A binder for this site had to hold a chemically mixed surface, where nonpolar side chains lay among charged ones and a strand offered backbone groups for hydrogen bonding. Burying the nonpolar parts is generally favorable, but polar groups that lose their water need new partners. The target was an Xcc1710-like domain-containing protein from Pseudomonadota.

Target sequence: MKLHQTPRPTIPLITGFGDGYLQIGERRVTRSVLIGPGVLREDWGRSALAQLTSDDFADIVAMQVQILLLGTGPNQQFPHPSLLRTLIAAGIGVEVMDTLAAARTYNILVAEGRAVAAALLLPDAAP

Starting minibinder: GYEEYYEEYGFFSLSLKNQKKLLKIFDLIDAGGKEDIKEAIRIFNKLSPKAQKLVKFIYKQYYQ

A model of the two together, with the target as the first chain:
């Protein structure tokens, strides 16, 4: 009998949406975030698409997801393909949409059992 | 308008195959040689109309 076994990695879900924030479990997240199987990175990325580099995506290959949802902020923007080079080389599908659409799609794909990560850009809040 | 743009470039806009083709086109444009540009155009001309629109959109956004 084995008690207190560590469970399989938790898949975070987005439980609320608002102006300038996402609710993930009991956390209110106001900065860009990376989420997926066993991953919640509140220190991920930058506040805008133009500030990202390919290094911001390097760790996503290790998550072994089939799909990355890229939320580009309040409006959909399409990144230059070179930003996604490492994901393309690893065969990870990338879907690009505004952040709220990406958040809603993430929850749907998680509920369907898909191996999905979401990289969700949020603008910096004013000081 | 915005709704038409969103539907054309939204959730299912890129396959892995198209992503690789787009990356190649822009790598060739960035290389900038006469033969590189000819090859970029050759790849572009064989893309679907949807993929061609996306290449044009990216080009306008980053190269103008």
């Amino acid at each position: 009998m084995k008690l207190h076994q560590t469970p399989r990695p938790t898949i975070p879900l987005i439980t609320g949406f608002g102006d300038g924030y996402l609710q993930i479990g009991e956390r209110r997240v106001t900065r860009s975030v990376l989420i997926g199987p066993g991953v919640l990175r509140e220190d991920w990325g930058r506040s805008a698409l133009a500030q990202l580099t390919s290094d911001d995506f390097a760790d996503i290959v290790a998550m072994q997801v089939q799909i990355l949802l890229l939320g580009t902020g309040p409006n959909q923007q399409f990144p230059h393909p070179s930003l996604l080079r490492t994901l393309i080389a690893a065969g990870i599908g990338v879907e690009v949409m505004d952040t709220l659409a990406a958040a809603r799609t993430y929850n749907i794909l998680v509920a369907e059992g898909r191996a999905v990560a979401a990289a969700l850009l949020l603008p910096d809040a004013a000081p | 308008g915005y709704e038409e743009y969103y539907e054309e470039y939204g959730f299912f806009s890129l396959s892995l195959k198209n992503q690789k083709k787009l990356l190649k086109i822009f790598d060739l444009i960035d290389a900038g040689g006469k033969e590189d540009i000819k090859e970029a155009i050759r790849i572009f001309n064989k893309l679907s109309p949807k993929a061609q629109k996306l290449v044009k959109f990216i080009y306008k956004q980053y190269y103008q």

All structures and binding effects here were computed, and none was measured. Every substitution was made in the binder, which had 64 residues, so higher residue numbers always belong to the target.

## Trial 1: L23T + F26Y

In the binder's first helix, Leu23 lay against the target's Pro81, Ser82, Arg85 and Ile88, and Phe26 against His80 and Pro81. With L23T + F26Y, the modelled complex seemed far more loosely bound than the starting one. No reliable pose emerged. Threonine's shorter reach or tyrosine's added hydroxyl may have disturbed the packing.

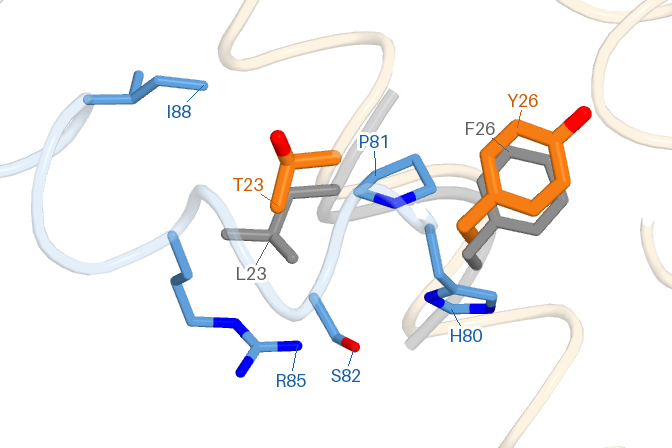
L23T + F26Y near the target's His80, Pro81, Arg85 and Ile88, with old side chains gray, new ones orange and target residues blue. The close-ups each come from a single predicted structure, whose polar contacts are dashed; the description keeps to bonds found in a majority of the models.

## Trial 2: L23Q + F26Q

Glutamine replaced the same two residues flanking Pro81. After L23Q + F26Q, the binder showed a large loss in predicted affinity and could not be placed with confidence. Polar amides were probably poor cover for this patch.

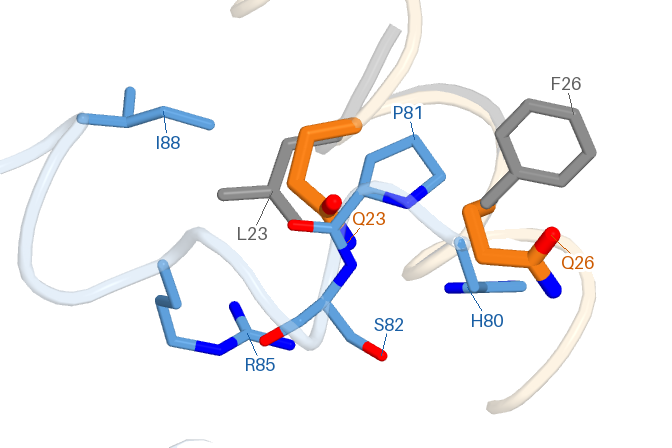
L23Q + F26Q, overlaid on the earlier pose, near the target's His80, Pro81 and Ile88.

## Trial 3: Y5F + D27E + I58M

Tyr5 grazed Gln76, Asp27 formed a salt bridge with Arg85, and Ile58, in the third helix, touched Phe78 and Pro81. The Y5F + D27E + I58M form was predicted to perform far worse than the starting design. Although each change was chemically mild, the pose became uncertain, leaving the cause unclear.

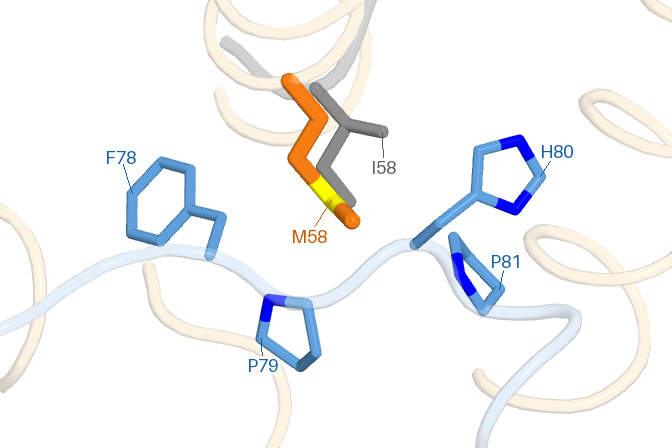
I58M beside the target's Phe78, Pro79, His80 and Pro81.

## Trial 4: L16Y + D27E

Leu16 rested on Ile88 and Gly91, while Asp27 paired with Arg85. Introducing L16Y + D27E lowered predicted binding. Glu27 kept the salt bridge and Tyr16 hydrogen-bonded to the Ile88 backbone, but the binder shifted, parting Leu23 from Ser82 and Phe26 from His80. The larger side chains may have displaced the helix.

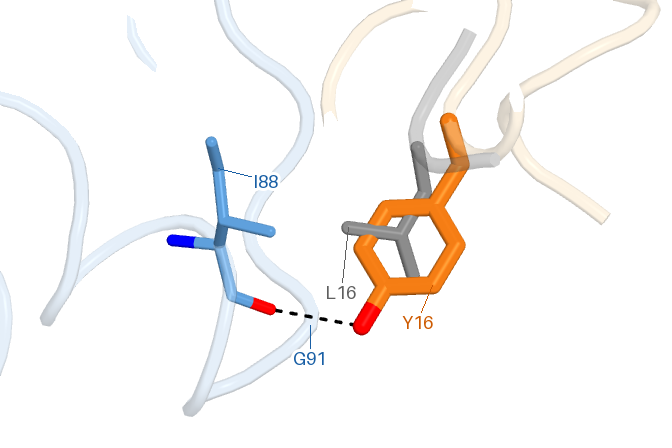
L16Y beside the target's Ile88 and Gly91.

## Trial 5: S15F

Ser15, in the first helix, had no steady contact with the target. With S15F, the modelled complex seemed more tightly bound, and this became the best design so far. The new ring nestled among Phe78, Pro79, Leu84, Val94 and Val96, apparently filling a hydrophobic pocket that serine had left vacant. Leu16 moved from Ile88 and Gly91 to the target's strand, forming a backbone-to-backbone hydrogen bond with Val94.

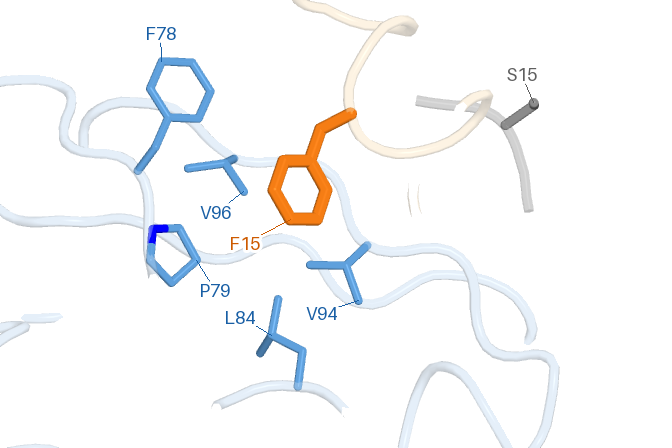
S15F among the target's Phe78, Pro79, Leu84, Val94 and Val96, with the old binder overlaid on the new pose.

## Trial 6: L23S + Y62E

Leu23 still covered the helix carrying Ile88, while Tyr62 lay along the target's Phe78–His80 loop and hydrogen-bonded to its backbone. After L23S + Y62E, predicted affinity fell far below that of the best design so far. No dependable pose remained, plausibly because two broad packing surfaces had gone at once.

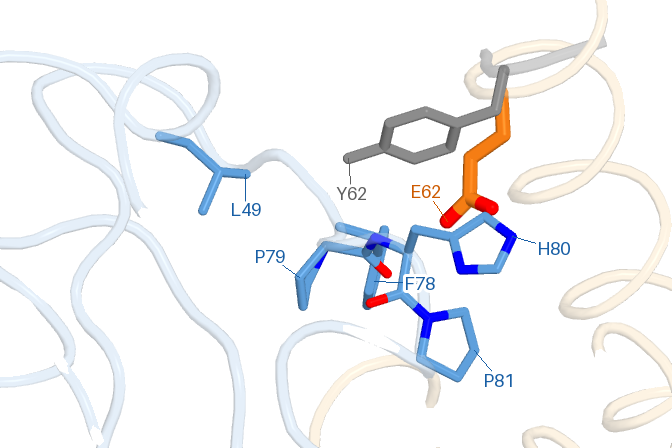
Y62E, overlaid on the earlier pose, near the target's Phe78, Pro79, His80 and Pro81.

## Trial 7: Q19F + L22I

Gln19 touched Ile88 and hydrogen-bonded to the backbone of Ile92 and Val94, and Leu22 touched Pro81. The Q19F + L22I form performed far worse in the prediction. Ile22 kept its contact and Phe19 met Pro81, Leu84, Arg85 and Ile88, but the pose shifted and Phe15 lost Pro79 and Val96. The added packing probably could not repay the lost hydrogen bonds.

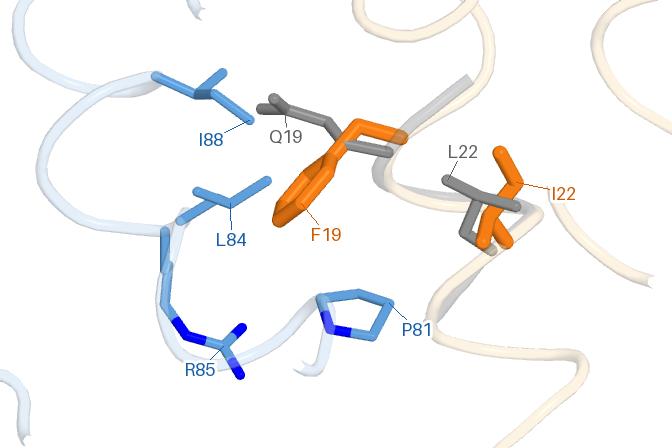
Q19F + L22I near the target's Pro81, Leu84, Arg85 and Ile88, with the old binder overlaid on the new pose.

## Trial 8: F12Y + F26L

Phe12 lay on Met97, and Phe26 on His80 and Pro81. Introducing F12Y + F26L left predicted binding about the same, and the pair was not kept. Tyr12 added Val96, while Leu26 retained both partners. Position 26 therefore seemed not to require a ring, although opposing effects could have cancelled.

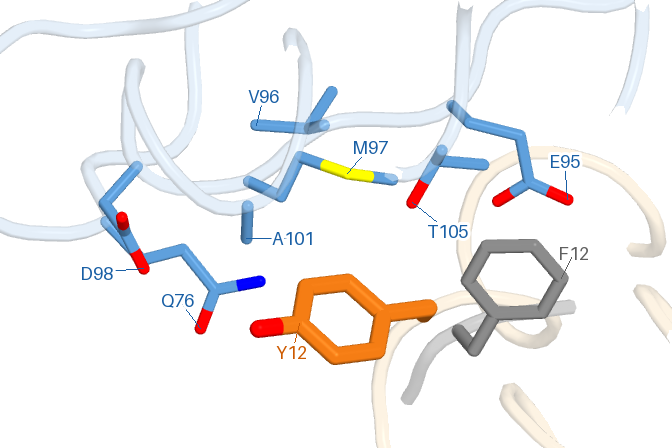
F12Y near the target's Val96, Met97, Asp98 and Ala101.

## Trial 9: F11M + Q19V + Y63N

Phe11 touched Phe78, Gln19 bonded to the target's backbone, and Tyr63 both packed against and hydrogen-bonded to His80. With F11M + Q19V + Y63N, the modelled complex seemed far more loosely bound. Met11 and Asn63 found no steady partners, Val19 kept only Ile88, and Leu16 lost its bond to Val94. Losing these polar anchors was a likely cause.

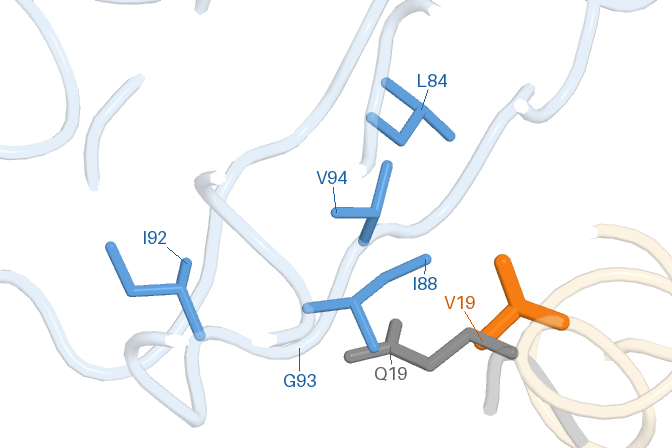
Q19V near the target's Ile88, Ile92, Gly93 and Val94.

## Trial 10: D27G + I58K

Asp27 paired with Arg85, and Ile58 leaned on Phe78. After D27G + I58K, the binder showed a large drop in predicted affinity, with no trustworthy pose. Glycine removed the salt bridge and tends to destabilize helices, while lysine brought charge to a nonpolar contact. Either might have been responsible.

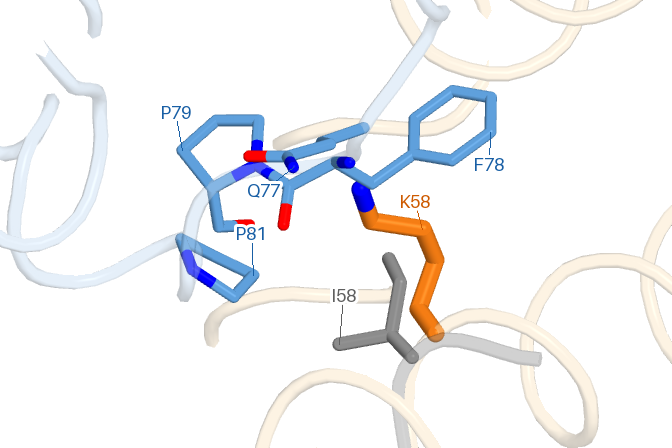
I58K, overlaid on the earlier pose, near the target's Phe78, Pro79 and Pro81.

## Trial 11: F11K + F12Y

Phe11 rested on Phe78 and Phe12 on Met97. The F11K + F12Y form was predicted to perform better, and it was carried forward alongside S15F. Lys11 had no steady contact, whereas Tyr12 touched Gln76, Met97 and Ala101 and hydrogen-bonded to Asp98. That bond may have helped, but F12Y had brought no gain when paired with F26L, so the credit stayed with the pair.

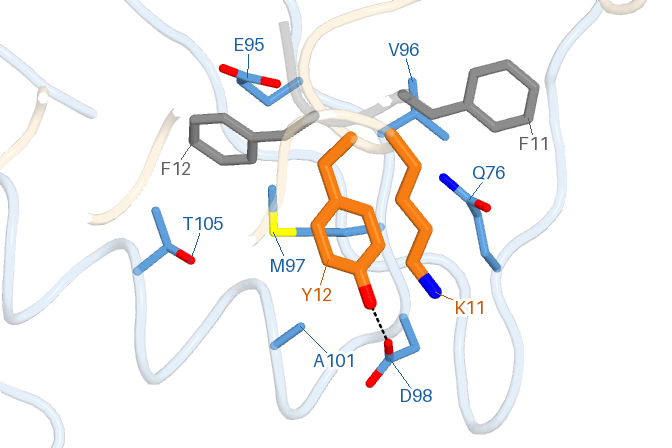
F11K + F12Y near the target's Gln76, Met97, Asp98 and Ala101.

## Trial 12: L16E

Leu16 lay along Gly93, Val94 and Glu95, with its backbone bonded to Val94. Introducing L16E left predicted binding essentially intact, and leucine was retained. Glu16 preserved all these contacts despite the like charge of nearby Glu95. The backbone bond, which glutamate could also make, probably mattered more than a hydrophobic side chain.

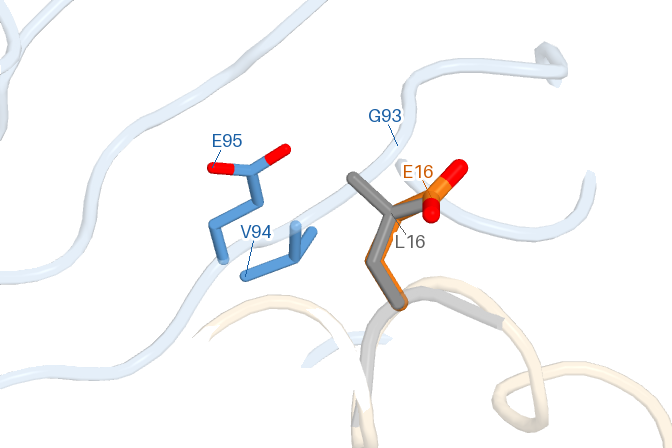
L16E beside the target's Gly93, Val94 and Glu95.

## Trial 13: Y5F + L23A + F26R

Tyr5 now touched and hydrogen-bonded to Thr105, while Leu23 and Phe26 still flanked Pro81. With Y5F + L23A + F26R, the modelled complex seemed far more loosely bound and had no well-defined pose. Threonine, glutamine, serine and now alanine at position 23 had all accompanied this result. Leucine therefore looked important, though it was never replaced alone.

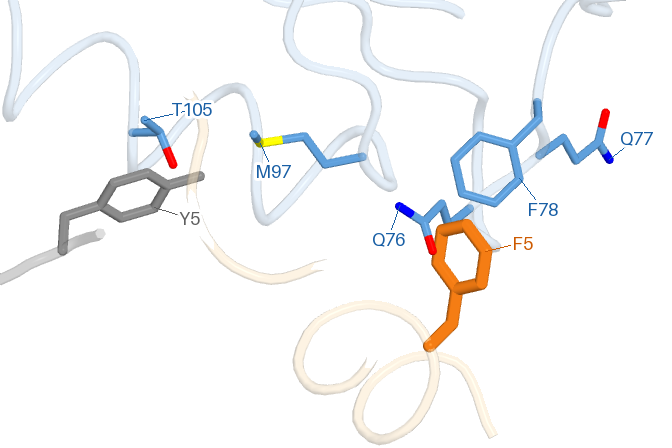
Y5F, overlaid on the earlier pose, near the target's Gln76, Met97 and Thr105.

## Trial 14: G1F + L16E

Gly1, at the binder's tip, had no steady partner, and Leu16 lay along the Val94 strand. After G1F + L16E, the binder showed a loss in predicted affinity. Phe1 found no lasting contact, Glu16 behaved as before, and Tyr12 lost its bond to Asp98. Since L16E alone had been neutral, G1F or the combination seemed responsible, but the contacts did not show how.

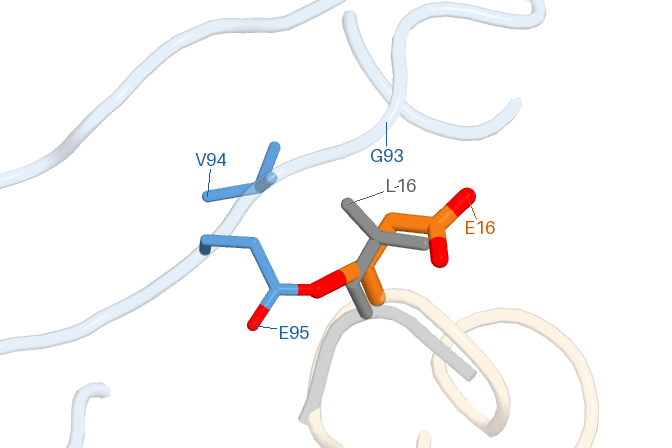
L16E next to the target's strand residues Gly93, Val94 and Glu95.

## Trial 15: Q19N + Y62V

Gln19 bonded to the backbone of Ile92 and Val94, and Tyr62 to that of Phe78 and His80. The Q19N + Y62V form was predicted to perform far worse. The shorter Asn19 kept the bond to Val94 but not to Ile92, and Val62 merely touched His80. Both positions probably needed length as well as a polar tip.

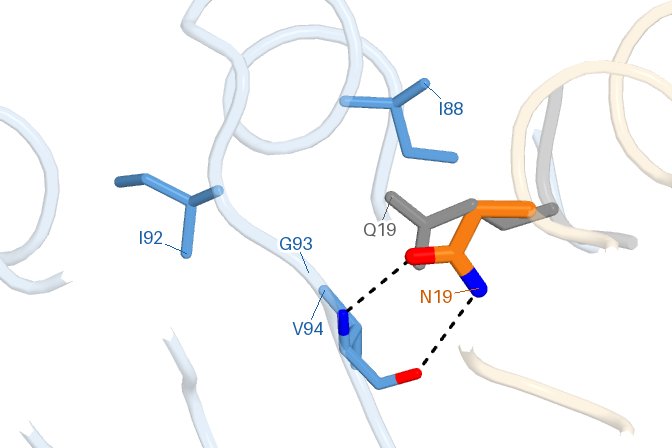
Q19N near the target's Ile88, Ile92, Gly93 and Val94.

## Trial 16: G1F + E8N + F57L

Neither Gly1 nor Glu8 had a steady target contact, and Phe57 lay on Phe78. Introducing G1F + E8N + F57L raised predicted binding, and all three joined the best design so far. Phe1 now reached Ile108, Asn8 remained free, and Leu57 kept Phe78. Tyr5 gained a hydrogen bond to Glu95, and Tyr12 traded its Asp98 bond for a backbone bond with Val96. The first helix may have seated better, but no single substitution could be credited.

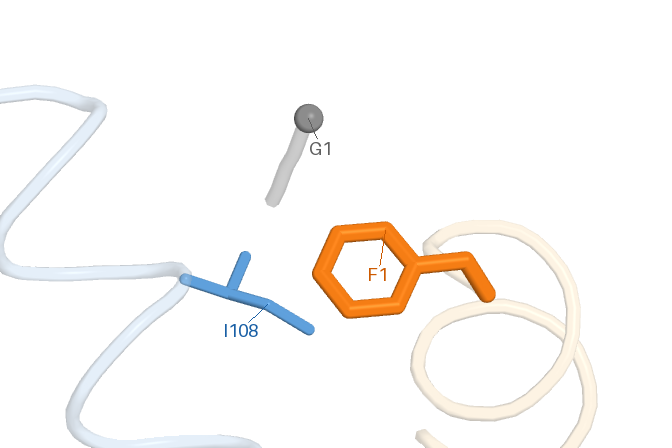
G1F beside the target's Ile108, with the old binder overlaid on the new pose.

## Trial 17: L16S + I58W

Leu16 touched Gly93 and Val94, and Ile58 touched His80 and Pro81. With L16S + I58W, the modelled complex seemed far more loosely bound, and the pair was discarded. Ser16 hydrogen-bonded to Glu95 but lost the Val94 backbone bond, while Trp58 met Phe78 instead. Phe1 and Tyr2 left Ile108, and Tyr5 left Thr105. The bulky indole or the lost backbone bond may have unseated the binder.

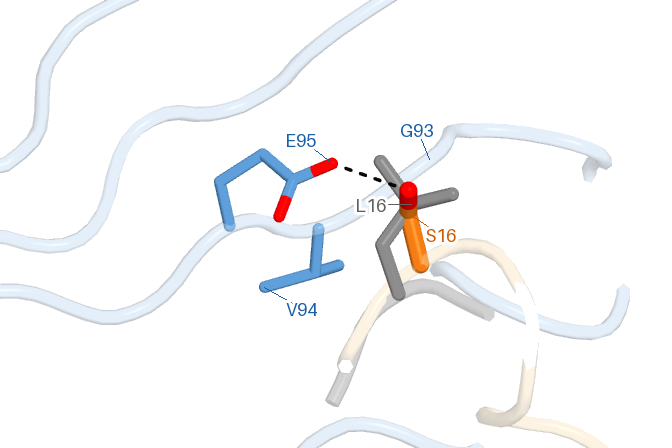
L16S beside the target's Gly93, Val94 and Glu95.

## What the predictions favored

The best design overall came from trial 16 and carried G1F + E8N + F11K + F12Y + S15F + F57L. It was predicted to bind far better than the start, with a confidently modelled interface.

Final sequence: FYEEYYENYGKYSLFLKNQKKLLKIFDLIDAGGKEDIKEAIRIFNKLSPKAQKLVKLIYKQYYQ

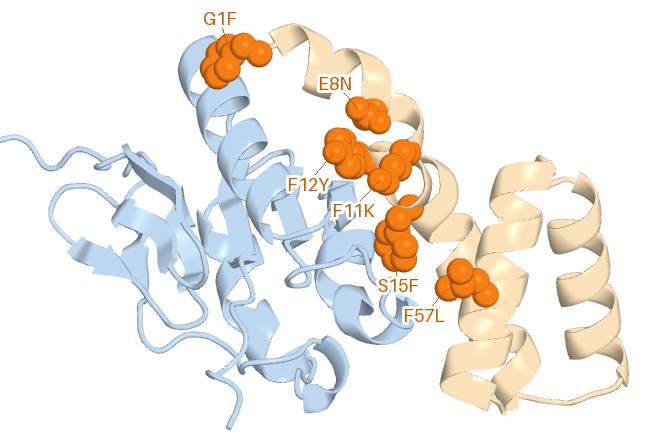
The final complex, with the target pale blue, the binder pale orange and side chains that differ from the start as orange spheres.

The predictions favored a hydrophobic center. Phenylalanine at binder position 15, the only substitution shown to help on its own, filled the pocket between the target's Phe78, Leu84, Val94 and Val96. Leu23 and either phenylalanine or leucine at 26 covered the Pro81 region, while Leu54, Leu57 and Ile58 packed around Phe78 and Pro81. Aromatic residues at 1 and 2 extended the interface to Ile108.

Around that center, they favored well-placed hydrogen bonds: Gln19 and the backbones of residues 12 and 16 along the Ile92–Val96 stretch, and Tyr62 and Tyr63 at the His80 loop. Asp27 supplied a negative charge for Arg85.

The changes to avoid, inferred mostly from combined substitutions, were small or polar residues at 23, polar ones at 26, charge or extra bulk at 58, shorter side chains at 62 and 63, and anything at 19 unable to hydrogen-bond to both Ile92 and Val94.